# Minibinder variants against a carboxymuconolactone decarboxylase family protein

Target, a carboxymuconolactone decarboxylase family protein: MVMTVWDSTGLSPEDQPRFEYVNREQISDDLKEVFDSIVGSQRGVGTLSNGALPGPFNGWMYTDPEMARALDDIGMAIRSNTTNVPKTMKEVAICVIGAHFRSNVEFWAHSRIALAAGVRQDVLDSIYSGEEPSFHDTEEERHQKAAYDMAEEYLRNYRVSDGTYQGVLDLLGSEKSMIELVLVMGHYIGLATQLNILRVPNPGDKQFFTN

Starting binder: KKKSIFDAETDEDAAKADVALLRYAKFDGEIPDLLDPSGPNGPGNPNSPVYKLMKKVMGDDYEDLLDELR

All structures and effects on binding described here were computed, not measured.

1. Bearing L21D, the binder was predicted to bind far less strongly than the starting design, which remained the current lead. In helix 1, L21 had rested against target W108, A109 and R112, whereas the variant could not be placed reliably. A short, charged aspartate was probably a poor substitute for leucine on this largely nonpolar surface.

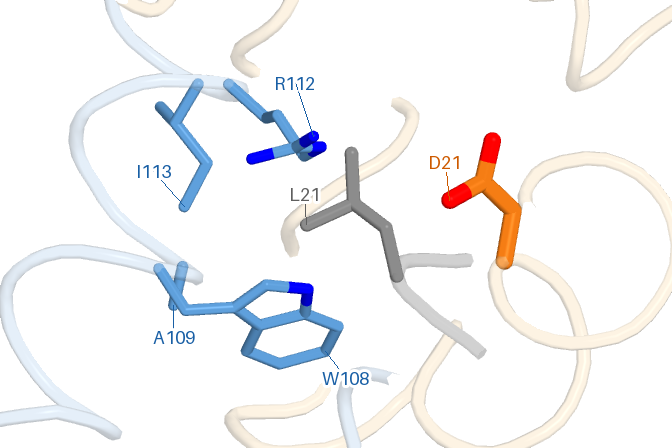
L21D overlaid on the earlier pose near target W108, A109, R112 and I113, with the old side chain gray, the new one orange and target residues blue. Only one of the repeated predictions is pictured each time, with dashes for its possible hydrogen bonds; the discussion ignores those that don't recur across predictions.

2. Computationally, the binder carrying S4N bound less favorably than the current lead. Loop residue S4 had hydrogen-bonded to target Q121 and D125. No dependable pose emerged with asparagine, whose extra length may have spoiled the geometry of those bonds.

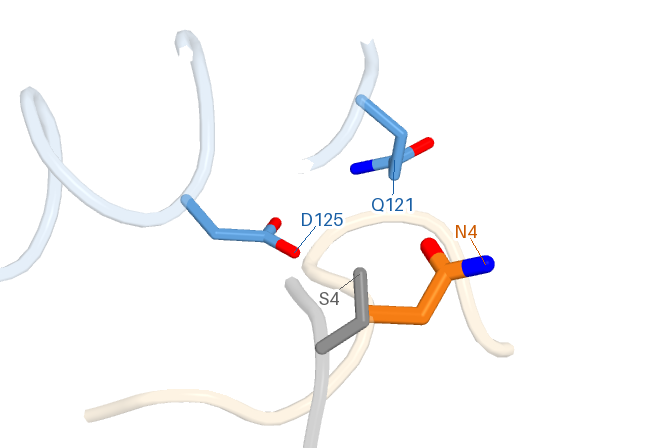
S4N with target Q121 and D125.

3. Our calculations indicated that K16D with A20I strongly disfavored complex formation. Within helix 1, K16 had made no steady target contact, while A20 had lain against target W108. Isoleucine may have crowded that ring, but the variant's placement was uncertain and neither mutation was tested alone.

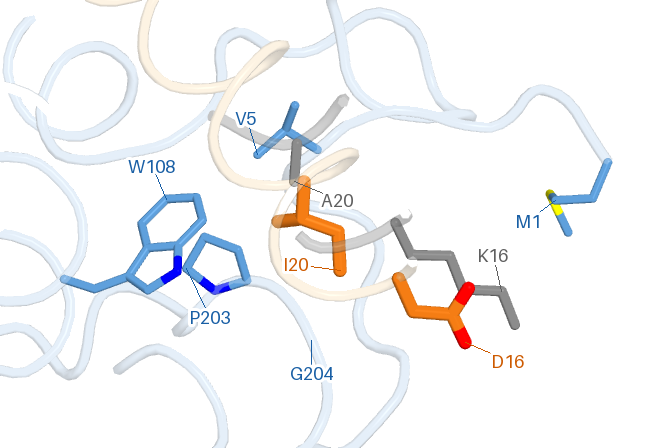
K16D and A20I with target W108, P203 and G204.

4. Predicted binding deteriorated after L34Y. In helix 2, L34 had made a hydrophobic contact with target I113. The larger, more rigid tyrosine perhaps fitted poorly there, though no trustworthy pose was available to show it.

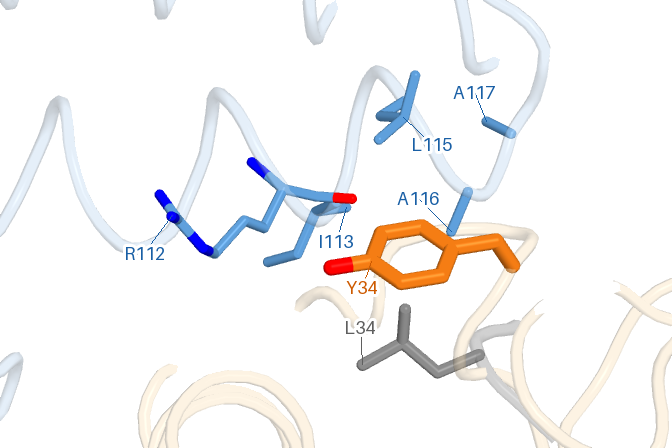
L34Y overlaid on the earlier pose near target I113, A116 and A117.

5. With E68Q, the binder was expected to bind about as readily as before, and the mutation was not kept. E68, in helix 4, had only grazed target V45, and glutamine found no lasting partner. The charge seemed to matter little here.

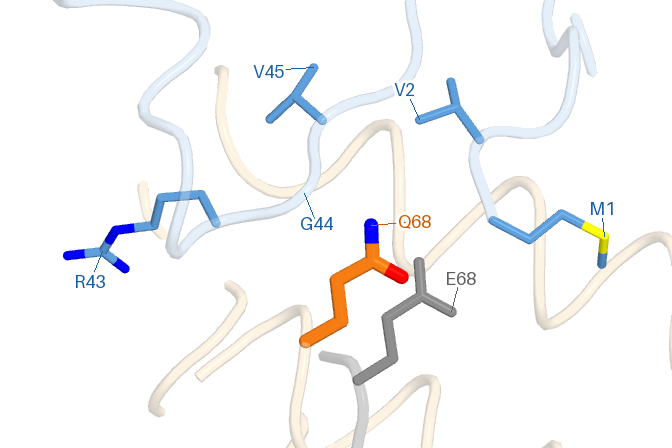
E68Q with target R43, G44 and V45.

6. R23W was flagged for a large predicted loss of affinity. R23, in helix 1, had made only marginal contact with target V45, and the variant had no well-defined pose. So slight a contact did not explain the size of the loss.

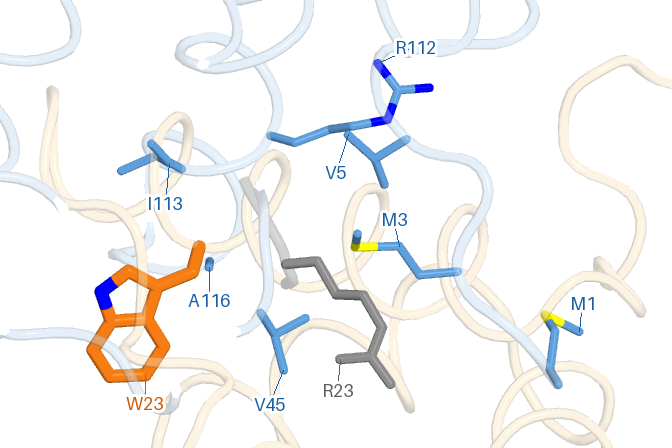
R23W overlaid on the earlier pose, with target M1, M3, V5 and V45.

7. Bearing L69T, the binder was predicted to bind less strongly. L69, in helix 4, had no consistent contact with the target, and the variant's position was unresolved, so contacts offered no explanation. Threonine favors helices less than leucine does and might have unsettled the binder's own fold.

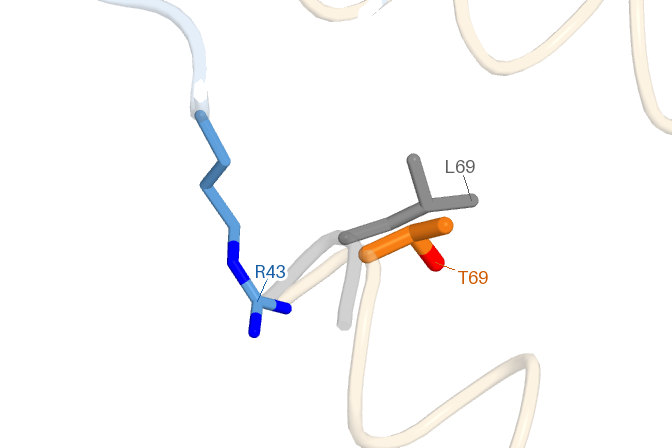
L69T overlaid on the earlier pose, with target R43.

8. Computationally, the binder carrying N41Y compared unfavorably with the current lead. Loop residue N41 had hydrogen-bonded to the backbone of target L115 and sat against target L115 and A116. The variant could not be positioned with confidence, but tyrosine probably could not reproduce the compact amide's bond.

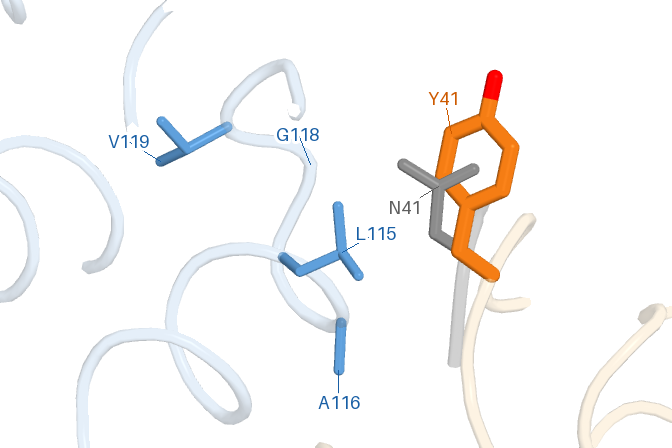
N41Y with target L115, A116, G118 and V119.

9. Our calculations indicated that A17E with F27W, both in helix 1, favored complex formation, and this variant became the current lead. Where A17 had merely brushed target W108, E17 hydrogen-bonded to it and to the backbone of target D205 and K206. W27 kept phenylalanine's contacts with target P54 and F57 but exchanged target I38 and L53 for V45. Binder K16 gained a salt bridge to target D205, while binder I5, D33 and N41 lost some contact. The glutamate's hydrogen bonds were a plausible source of the gain, but the two mutations were not separated.

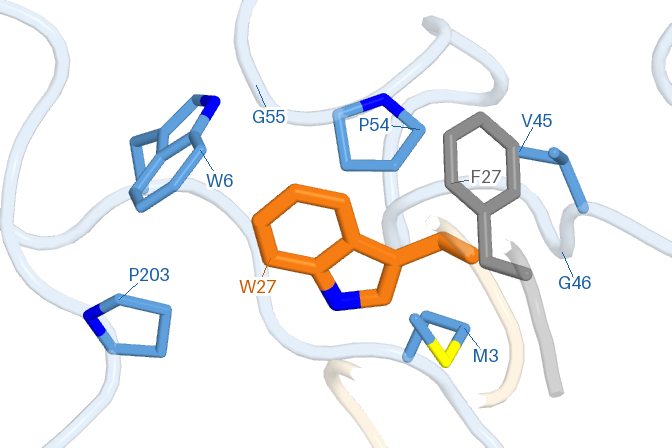
F27W with target V45, G46, P54 and G55.

10. Modelled binding deteriorated after N41G. Asparagine had hydrogen-bonded to the backbone of target L115 and A116, which glycine hardly reached, and binder E30 also lost a salt bridge to target R79. Together with N41Y, this suggested that the site suited a modest polar side chain.

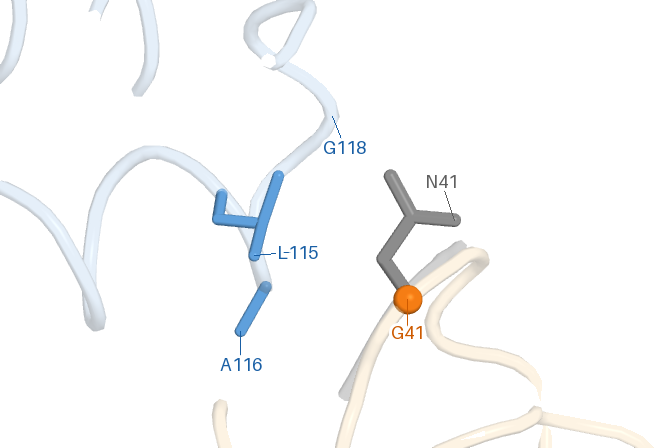
N41G with target L115, A116 and G118.

11. With F6Y, the binder was expected to bind far less readily. Loop residue F6 had nestled among target S111, R112, L115, Q121 and L124. Tyrosine added a hydrogen bond to target S111 but lost target L115, and polar links from binder S4, K16 and E30 to target D125, D205 and R79, respectively, disappeared. Accommodating the hydroxyl apparently cost more than its new bond returned.

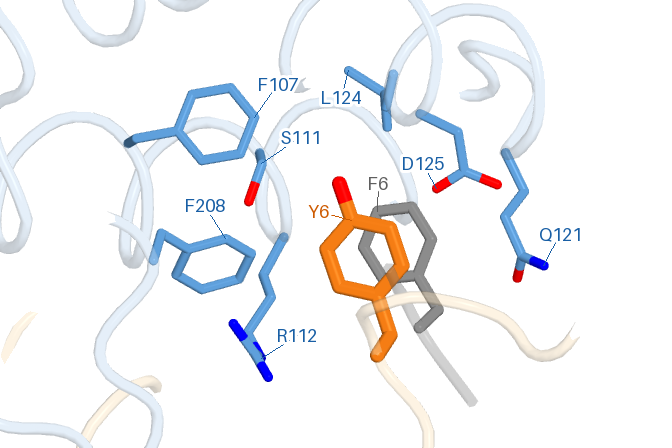
F6Y with target S111, R112, Q121 and L124.

12. P43Y was flagged for a predicted affinity gain and was carried forward. The loop proline had scarcely reached target A116, whereas tyrosine lay against it. Covering that small nonpolar residue may have outweighed the loss of binder E30's salt bridge to target R79 and binder N41's backbone hydrogen bond to target A116.

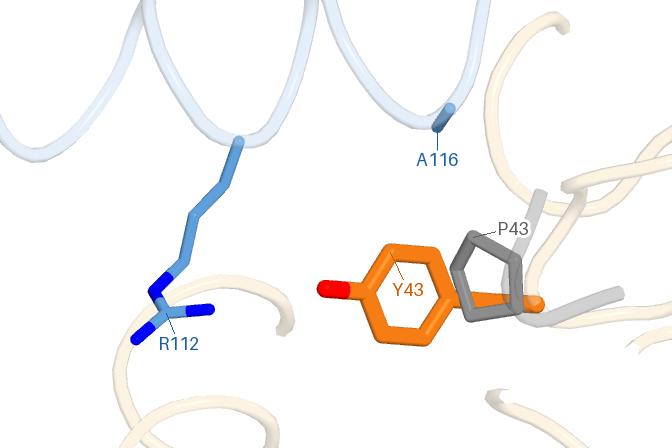
P43Y with target R112 and A116.

13. Bearing W27M, the binder was predicted to bind more strongly and became the current lead. Tryptophan had contacted target V45, G46 and P54, while methionine settled among target I38, V39, G46, T47, L53, P54 and F57. Binder Y24 also reached target F57, and binder E17 traded packing against target D205 for R112. A slender, flexible side chain probably entered this hydrophobic pocket more easily than a broad indole.

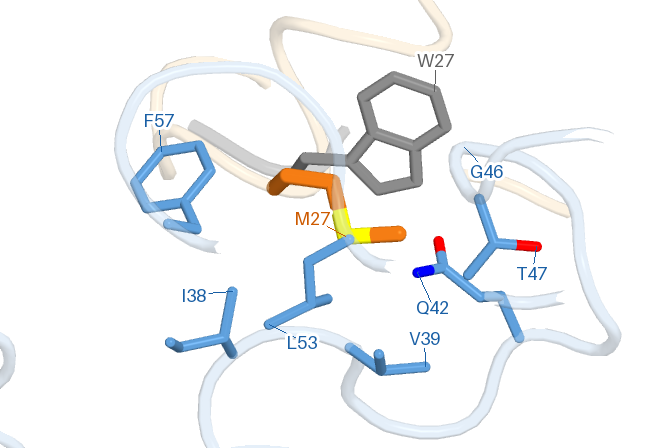
W27M with target I38, V39, T47, L53 and F57.

14. Computationally, the binder carrying G42W bound much less favorably than the current lead. Glycine and tryptophan alike only skimmed target A116, so the added bulk bought little in this loop. Farther away, binder Y24 left target P54 and F57 and met target W6, and binder E17 shifted from target R112 back to D205. The loop may have needed glycine's backbone freedom to seat the binder well.

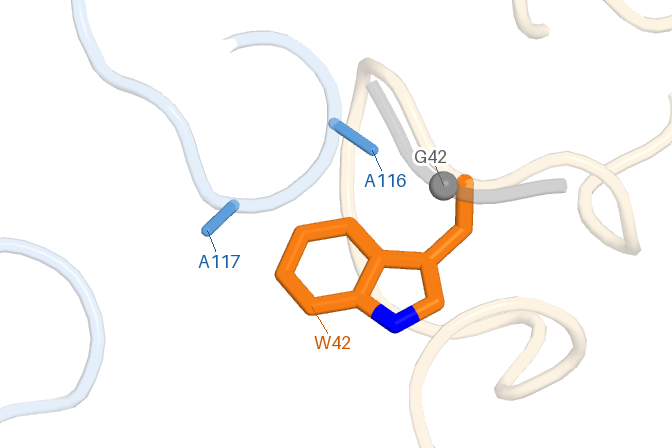
G42W with target A116 and A117.

15. Our calculations indicated that G39K favored complex formation, and it joined the current lead. The loop glycine had no stable target contact, and lysine only brushed target A116 and A117. Binder E17 and N41 meanwhile lost packing against target R112 and A116, respectively. These contacts did not account for the gain.

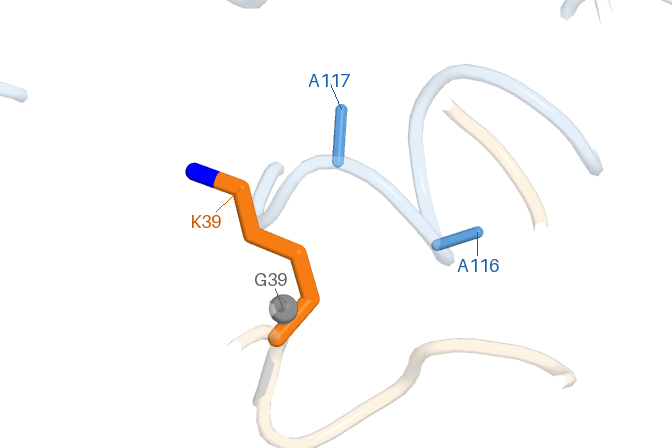
G39K with target A116 and A117.

16. Predicted binding remained comparable after K16A, and the current lead kept its lysine. Alanine removed this helix 1 residue's salt bridge to target D205, and binder K26 lost contact with target Q42. The bridge seemingly contributed little, as is common for surface ion pairs.

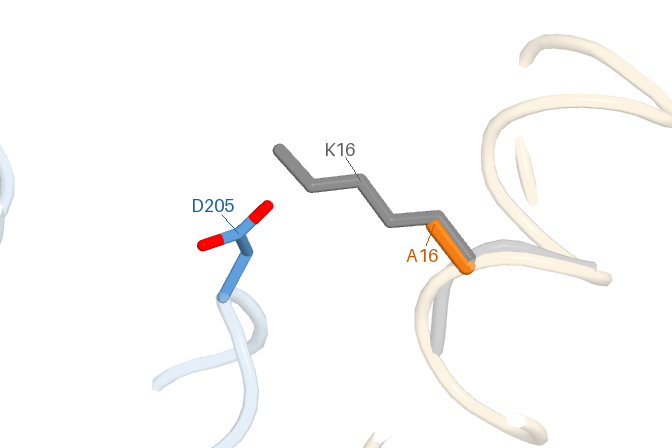
K16A with target D205.

17. With N41I and E68Y together, the binder was expected to bind far less readily, and neither was kept. N41 by then only lightly touched target L115 and A116, and isoleucine sat more closely against both. In helix 4, Y68 retained the glutamate's contact with target V45 and added a backbone hydrogen bond with target Q42. The added contacts did not explain the loss, and neither mutation could be blamed alone.

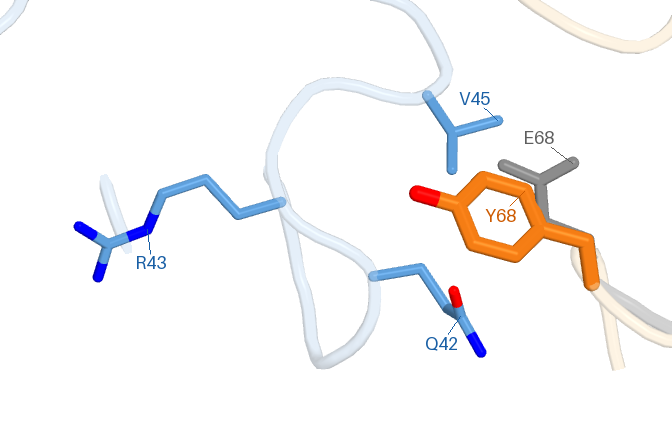
E68Y with target Q42, R43 and V45.

The best design came from round 15 and was predicted to bind far better than the start. It differed by A17E, F27M (by way of tryptophan), G39K and P43Y.

Final binder: KKKSIFDAETDEDAAKEDVALLRYAKMDGEIPDLLDPSKPNGYGNPNSPVYKLMKKVMGDDYEDLLDELR

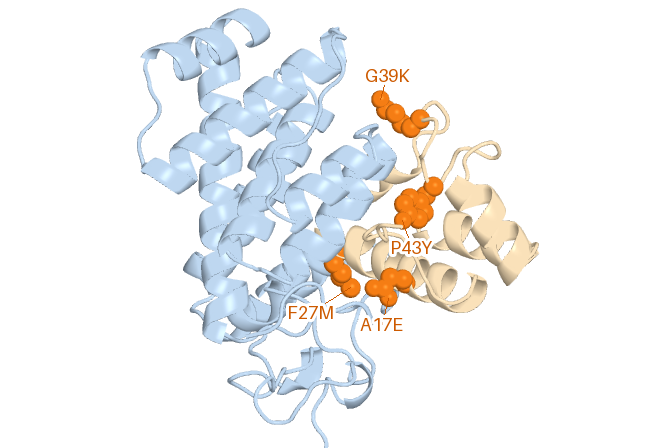
The whole final complex, with the target pale blue, the binder pale orange and side chains that differ from the start as orange spheres.

The predictions favored a binder with closely fitted nonpolar side chains at the heart of the interface. These were phenylalanine at position 6 beside target L115 and L124, leucine at 21 against target W108 and A109, and leucine at 34 against target I113. At binder position 27, flexible methionine did better than tryptophan in the pocket around target I38, L53 and F57. Binder I5, A20 and Y24 also supplied nonpolar contacts, although none was varied alone.

Around this core, the calculations preferred serine at binder position 4 for target Q121 and D125, asparagine at 41, glycine at 42, and tyrosine at 43 over target A116. Glutamate at 17 provided hydrogen bonds to target W108 and the backbone of target D205 and K206, though its own contribution was never isolated. Arginine at 23, which ended up hydrogen-bonded to the backbone of target V45, was strongly preferred to tryptophan. Lysine at 39 helped for reasons that remained unclear, while removing the charge at 16 or 68 made little difference.

The predictions argued against an acidic residue at binder position 21, a ring hydroxyl at 6, a longer amide at 4, glycine at 41, and bulky aromatics at 23, 34, 41 or 42. An extra hydrogen bond or closer contact was not enough by itself to improve predicted binding.